Biochemist: The target is a KTSC domain-containing protein, with this sequence: MGRKQKNIIETNKPFSLRVIYAGGGMYEVVFAYQEIKLYQPLSNEQYREYRKLCYLYPVRAKNYLLDFINFEGTPYKRSDFEFLGKDKEPTKEMITLWQEIEKGL

The starting binder is a nanobody, numbered sequentially along its chain: QVQLVESGGGMVQPGGSLRLSCAASGFTFDDYRMSWVRRAPGKGPEWVSTINPNGRNTYYADSVKGRFTISRDNAKNTLYLQMNSLKPEDTALYYCARKLENEYGEGNYDYWGQGTQVTVSS

Computed backbone of the complex, before any changes:
Amino acid sequence: MGRKQKNIIETNKPFSLRVIYAGGGMYEVVFAYQEIKLYQPLSNEQYREYRKLCYLYPVRAKNYLLDFINFEGTPYKRSDFEFLGKDKEPTKEMITLWQEIEKGL
Amino acid sequence: QVQLVESGGGMVQPGGSLRLSCAASGFTFDDYRMSWVRRAPGKGPEWVSTINPNGRNTYYADSVKGRFTISRDNAKNTLYLQMNSLKPEDTALYYCARKLENEYGEGNYDYWGQGTQVTVSS
Repeated sequence: MGRKQKNIIETNKPFSLRVIYAGGGMYEVVFAYQEIKLYQPLSNEQYREYRKLCYLYPVRAKNYLLDFINFEGTPYKRSDFEFLGKDKEPTKEMITLWQEIEKGL
Repeated sequence: QVQLVESGGGMVQPGGSLRLSCAASGFTFDDYRMSWVRRAPGKGPEWVSTINPNGRNTYYADSVKGRFTISRDNAKNTLYLQMNSLKPEDTALYYCARKLENEYGEGNYDYWGQGTQVTVSS
């Protein structure tokens, strides 16, 4: 049986983080907390790395996206927000499967 | 009631410019991504451009990059498309559309206007 990924990862504050298809093959991260909404475009390389991390290291993947959010002009900073928990090390089977998926991309 | 009304279309020679406008009413305009979508004669709808709710991030189809500029004025509830260096292949009915978001592909649109015609010919 393969590793089950969590759909909901606990956070230190009630913020949300979503990846939205923005058009033209481009993706955007939408961060929301209280009245603040921030929109950060992802490069193709950033999105590909997120997809790899999301499969193998789901908590790390979410925090990776958070690193891109520009909090300038808000009362907050990157360090105020965190997805909590600890990723289990991926099995050799999971890594092998990801390598096959990546080749087909 | 949600309404989207496009204007600014017309006939223009290749290389010319036009500026399209879309007046929005009946919803909180600055909560929504907005798009321009066009339909050329005999073709299905083609996504042209999208702008995020605060107006800071814009996205374009490859066929219009560098020539078209999407913008919005949230105080006036108005969406714009500046079209420069127009080509005959830009001939189409241009629609303003309110975008539904999804994570995996081109989103659906829940409301559109009636469109404004752009014709580019010699």

Structural biologist: The structures and outcomes I describe are computed predictions, not measurements, and real binding may differ.

Biochemist: The first step is N to D at position 54 of the binder. Does it lose or gain affinity relative to the start?

Structural biologist: It is predicted to lose affinity. N54, in CDR2, rests against the target's Y39, whereas the aspartate variant has no reliable pose. The two side chains are similar in size, so the added negative charge may be the trouble.

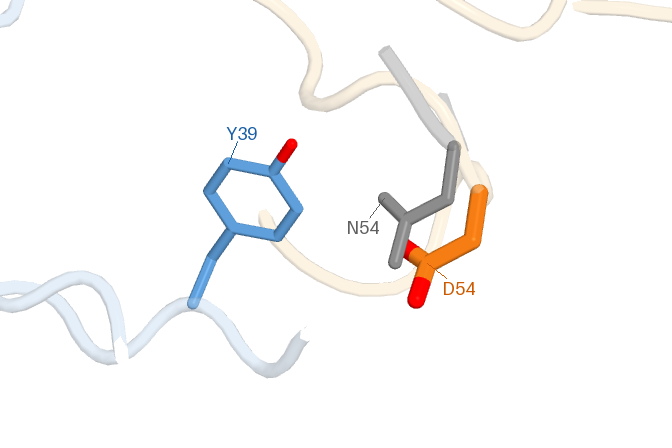
N to D at position 54 beside target Y39, with the old side chain gray, the new one orange and target residues blue. Only one of the repeated predictions is pictured each time, with dashes for its possible hydrogen bonds; the text counts only contacts that most of the models share.

Biochemist: Do N to Y at position 52 and G to M at position 105 together make the binder less effective?

Structural biologist: Yes, less effective in the prediction. N52 in CDR2 only grazes target E28 and Y39, and G105 in CDR3 grazes target Y21. The variant cannot be placed confidently, perhaps because one or both sites lack room for a large side chain.

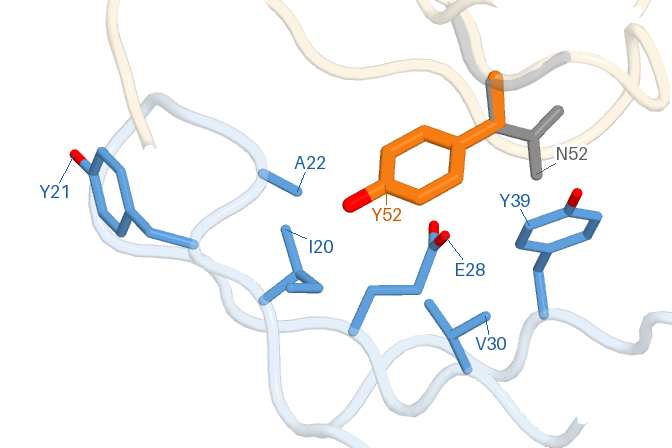
N to Y at position 52, overlaid on the earlier pose, with target residues including E28 and Y39.

Biochemist: Does affinity improve with Y to F at position 59 plus E to A at position 106?

Structural biologist: No, predicted affinity drops, and the pose is uncertain. Y59 in CDR2 lies against target A22, M26 and E28 and hydrogen-bonds to E28, while E106 in CDR3 leans on target Y21. Phenylalanine lacks the hydroxyl for that bond and alanine has little reach, so either edit could be responsible.

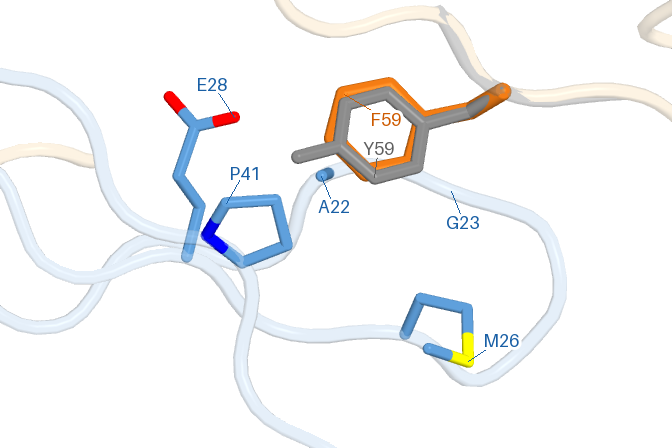
Y to F at position 59, overlaid on the earlier pose near target A22, M26 and E28.

Biochemist: Does binding survive T to F at position 50 intact?

Structural biologist: No, it is expected to weaken. T50 in CDR2 just brushes target A22. With phenylalanine no convincing complex emerges, which suggests that this light contact leaves too little space for a ring.

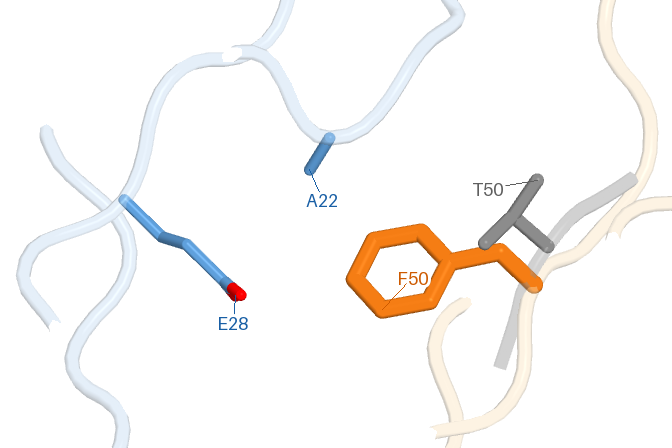
T to F at position 50, with target A22 and E28.

Biochemist: Does N to T at position 57 lose or gain affinity?

Structural biologist: It loses predicted affinity. N57 in CDR2 hydrogen-bonds to target E28 and the backbone of Y39, and fits against E28 and P41. The threonine variant has no dependable pose; its shorter, branched side chain may be unable to bridge those partners.

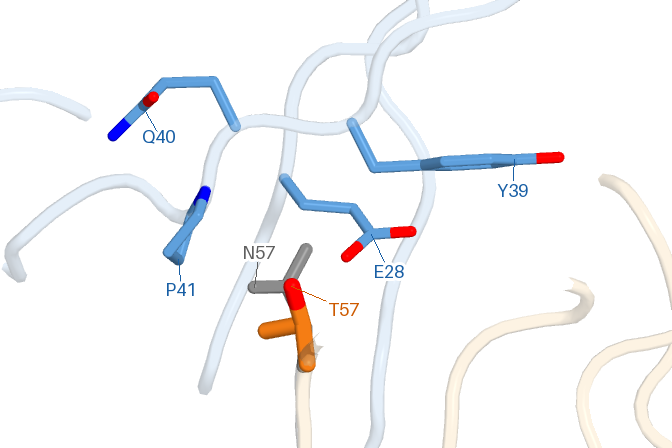
N to T at position 57, with target E28, Y39, Q40 and P41.

Biochemist: Does N to S at position 57 render the binder less effective?

Structural biologist: Yes, modelled binding is weaker, again without a settled pose. Serine is unbranched, so branching alone cannot explain both results. More likely, a short hydroxyl side chain cannot replace the reach and hydrogen bonding of the amide.

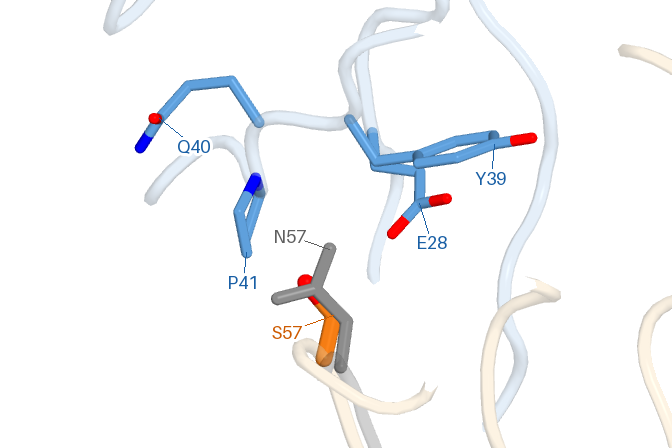
N to S at position 57, with target E28, Y39, Q40 and P41.

Biochemist: Do R to L at position 33 and E to F at position 106 improve affinity?

Structural biologist: Yes, predicted affinity improves, and this variant replaces the start as the running best. R33 in CDR1 forms a salt bridge with target E28, whereas leucine only skims I20, E28 and Y39. Position 106 gives up its contact with target Y21, and phenylalanine finds no lasting partner.

Elsewhere, binder N54 leaves target Y39, but binder T50 and K99 gain hydrogen bonds to the backbone of target A22 and Y21 respectively, and K99 settles against A22. That resettling may outweigh the losses, though neither edit can be credited alone.

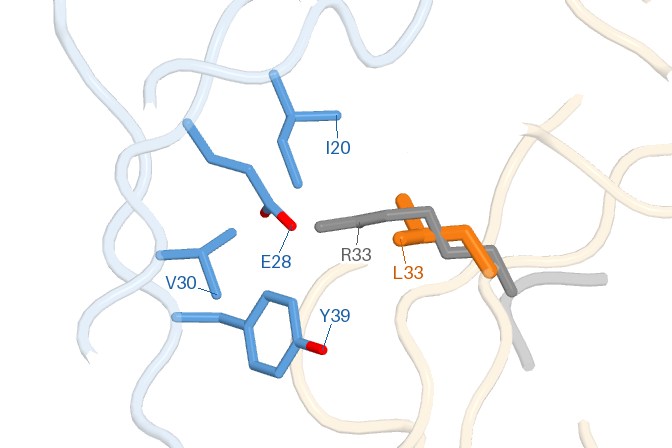
R to L at position 33, with target I20, E28, V30 and Y39.

Biochemist: Does binding survive G to N at position 107 intact?

Structural biologist: Yes, and it is predicted to improve, so the edit joins the running best. Neither residue at this CDR3 position touches the target consistently, and binder E101 loses a backbone hydrogen bond with target R18. The contacts don't explain the gain.

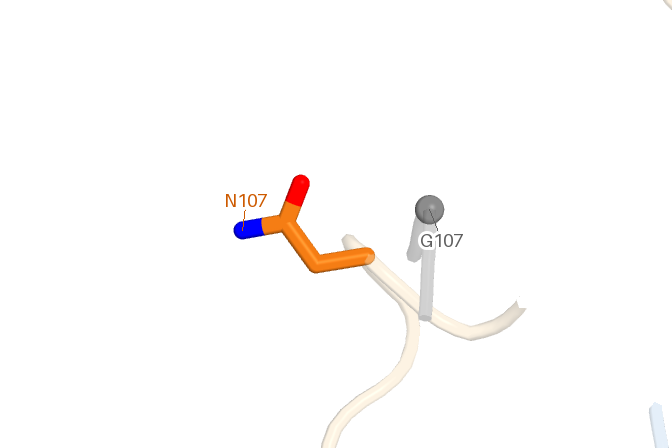
G to N at position 107, with no target residue near enough to draw.

Biochemist: Does K to L at position 99 lose or gain affinity relative to the running best?

Structural biologist: It loses a great deal of predicted affinity. K99 in CDR3 hydrogen-bonds to the backbone of target Y21 and lies against A22. Leucine's side chain cannot donate that bond, which may be why the variant has no clear pose.

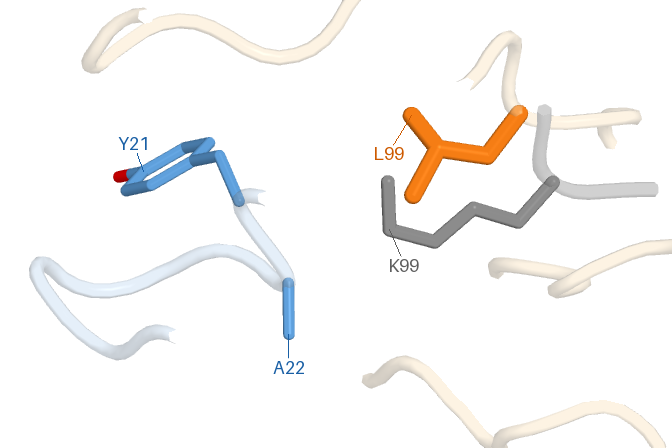
K to L at position 99, with target Y21 and A22.

Biochemist: Is the binder less effective with K to R at position 99 and N to F at position 102?

Structural biologist: Yes, far less effective by prediction, with no trustworthy pose. Like K99, N102 in CDR3 holds target Y21, in its case backbone to backbone. Arginine keeps the charge but has a broader tip, and phenylalanine adds bulk, so either might disturb this pairing.

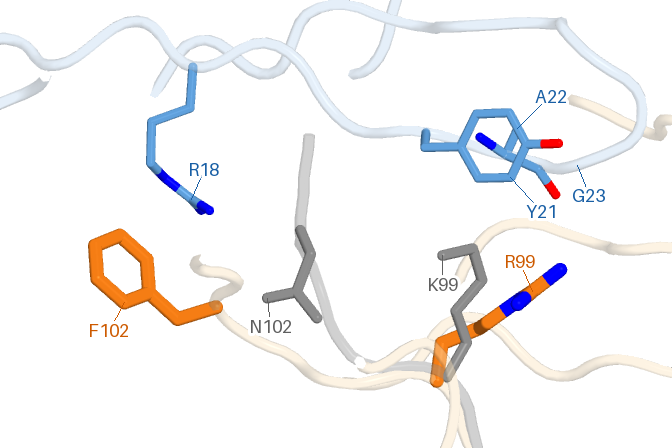
K to R at position 99 and N to F at position 102, overlaid on the earlier pose near target R18, Y21, A22 and G23.

Biochemist: Does E to D at position 101, together with N to D at position 108, improve affinity?

Structural biologist: No, computed affinity drops sharply, and the placement is unreliable. In CDR3, E101 forms a salt bridge with target R18 and rests on I20, while N108 hardly meets target Y21. Aspartate might fall short at 101 or bring unwelcome charge at 108; this step cannot separate the two.

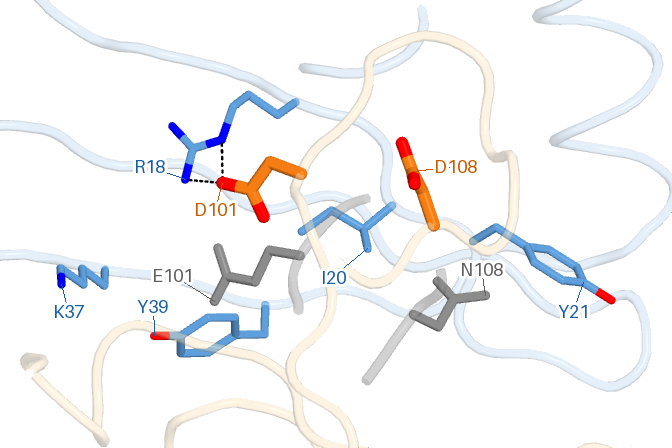
E to D at position 101 and N to D at position 108, near target R18, I20 and Y21.

Biochemist: Does binding stay intact with K to L at position 99 and N to T at position 102?

Structural biologist: No, it is expected to weaken greatly. Both original residues hydrogen-bond to the backbone of target Y21, and the variant has no credible pose. Leucine at 99 is already very costly alone, so this says little about threonine.

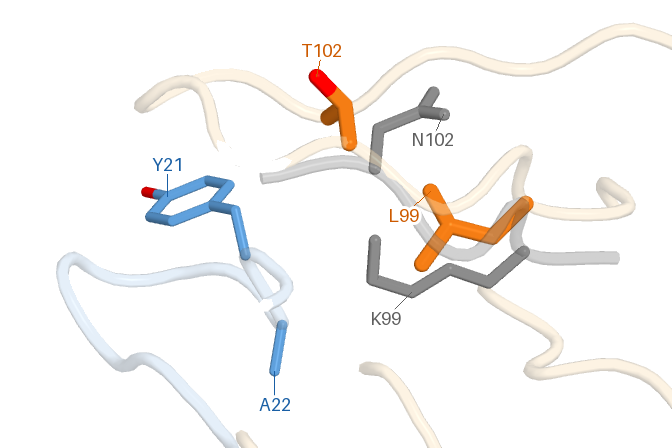
K to L at position 99 and N to T at position 102, with target Y21 and A22.

Biochemist: Does E to K at position 101 lose or gain affinity?

Structural biologist: It loses heavily in the prediction, and the binder cannot be positioned with confidence. The edit swaps the salt-bridge partner of target R18 for a positive charge, plausibly turning attraction into repulsion.

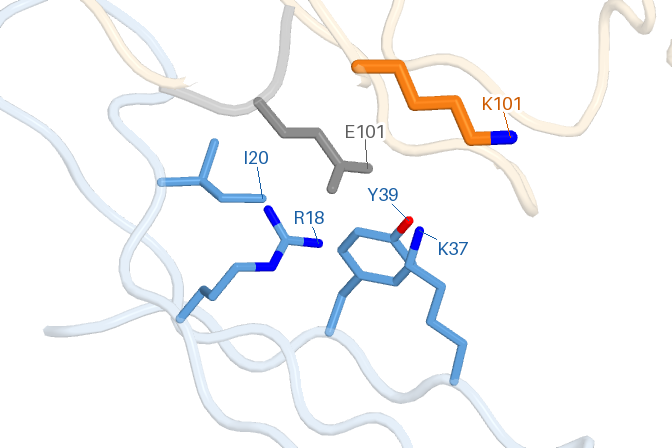
E to K at position 101, overlaid on the earlier pose near target R18, I20, K37 and Y39.

Biochemist: Does N to L at position 102 alone make the binder less effective?

Structural biologist: Yes, predicted binding is far weaker, with an unresolved pose. N102 bonds to target Y21 through its backbone, which leucine also has, so that contact doesn't directly explain the loss. Asparagine may help hold the loop in shape.

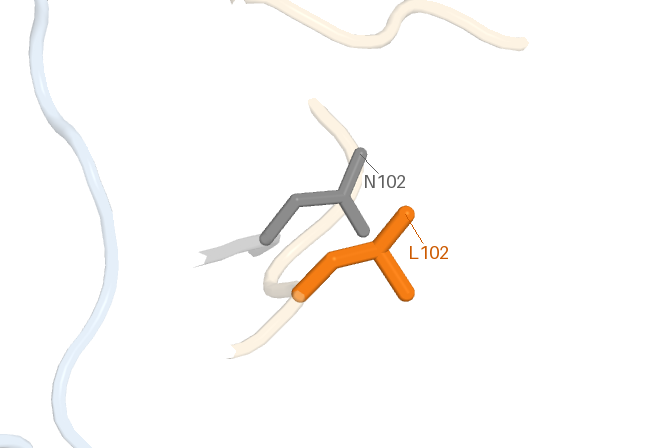
N to L at position 102, with no target residue near enough to draw.

Biochemist: Does L to Y at position 33 improve affinity?

Structural biologist: Yes, predicted affinity improves greatly, making this the running best. Leucine at this point only brushes target E28. Tyrosine fits against I20, E28, V30 and Y39 and hydrogen-bonds to E28, although binder Y59 loses contact with target P41. The ring seems to cover a largely hydrophobic patch while its hydroxyl satisfies the neighbouring acid, a combination that neither arginine nor leucine achieves.

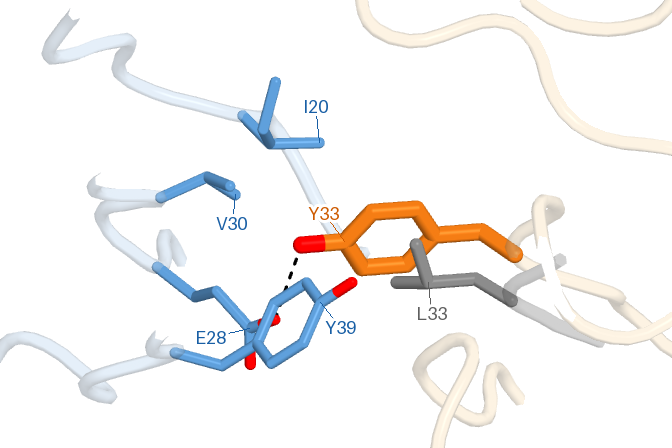
L to Y at position 33, with target I20, E28, V30 and Y39.

Biochemist: Does binding survive P to M at position 53 intact?

Structural biologist: No, modelled binding weakens severely. Both residues sit against target Y39, so the contacts leave this unexplained. Proline restricts the backbone, and may hold CDR2 in a shape that flexible methionine does not.

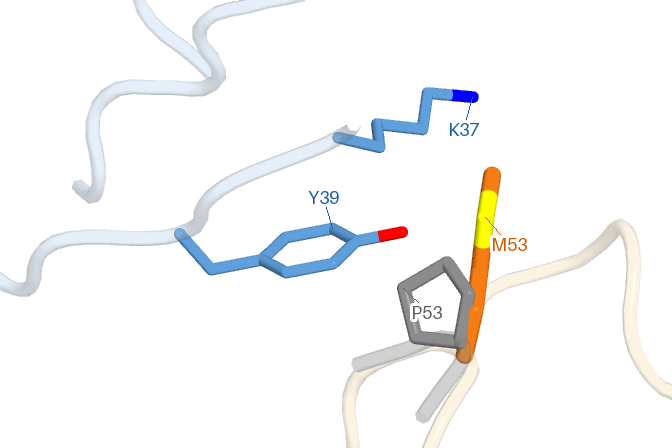
P to M at position 53, with target K37 and Y39.

Biochemist: Does E to V at position 103 lose or gain affinity?

Structural biologist: It is predicted to lose affinity. Either residue at this CDR3 position rests on target V19. Binder N107 gains contact with target Y21, but the framework residue W47 parts from target M26. That hints at a less favorable seating, with no evident reward for the more hydrophobic side chain.

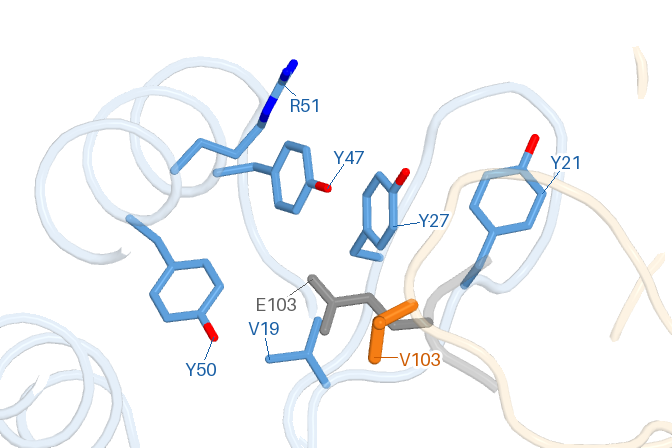
E to V at position 103, with target residues including V19, Y21 and R51.

Biochemist: Does E to R at position 101 render the binder less effective?

Structural biologist: Yes, less effective in the prediction. Arginine still lies on target I20, but loses the salt bridge and backbone hydrogen bond with R18 and puts a like charge beside it. Binder Y33 and W47 also lose contact with target Y39 and M26 respectively. Binder N52 gains a hydrogen bond to target E28, and binder N107 meets target Y21, apparently without compensating. As with lysine, repulsion is a likely cause.

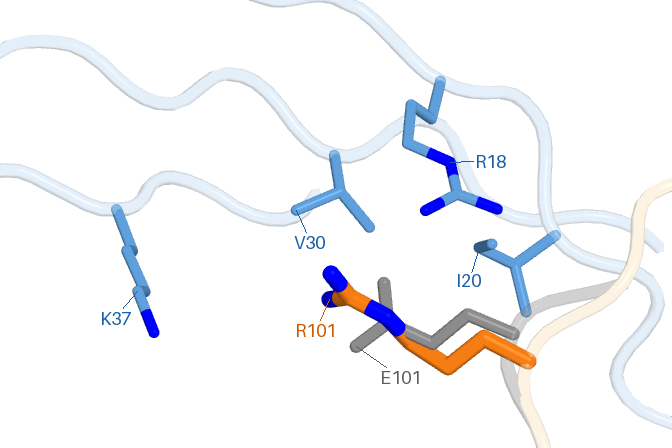
E to R at position 101, with target R18, I20, V30 and K37.

Biochemist: Which design is best overall?

Structural biologist: The one that differs from the start by R to Y at position 33, E to F at position 106 and G to N at position 107. It is predicted to bind far better than the start, with a confidently modelled interface.

Its sequence is: QVQLVESGGGMVQPGGSLRLSCAASGFTFDDYYMSWVRRAPGKGPEWVSTINPNGRNTYYADSVKGRFTISRDNAKNTLYLQMNSLKPEDTALYYCARKLENEYGFNNYDYWGQGTQVTVSS

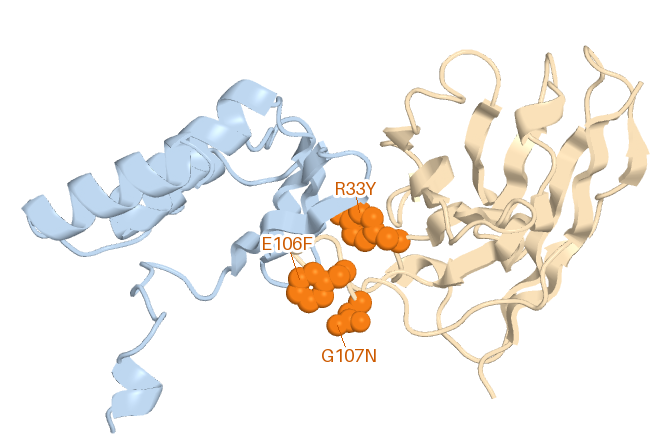
The whole final complex, with the target pale blue, the binder pale orange and side chains that differ from the start as orange spheres.

Biochemist: What does this target want from a binder?

Structural biologist: The predictions favor a binder that covers the target's strands while satisfying their polar groups. Tyrosine at 33 covers target I20, V30 and Y39, and joins binder N57 and Y59 in hydrogen-bonding to target E28. Binder W47 lies over target G23, G24 and M26, while proline at 53 and a neutral asparagine at 54 meet target Y39.

Along the target's stretch from R18 to A22, they favor a small threonine at 50, lysine at 99 and asparagine at 102 for hydrogen bonds to the target's backbone, with glutamate at 101 to pair with R18 and glutamate at 103 against V19. Asparagine at 107 helps for unclear reasons, and the contribution of phenylalanine at 106 is never isolated.

They disfavor positive charge at 101, negative charge at 54, short hydroxyl side chains at 57, a bulky ring at 50, leucine at 99 or 102, methionine at 53 and valine at 103. Keeping a contact does not guarantee keeping predicted affinity, and the clearest gain comes from a side chain that supplies packing and a hydrogen bond together.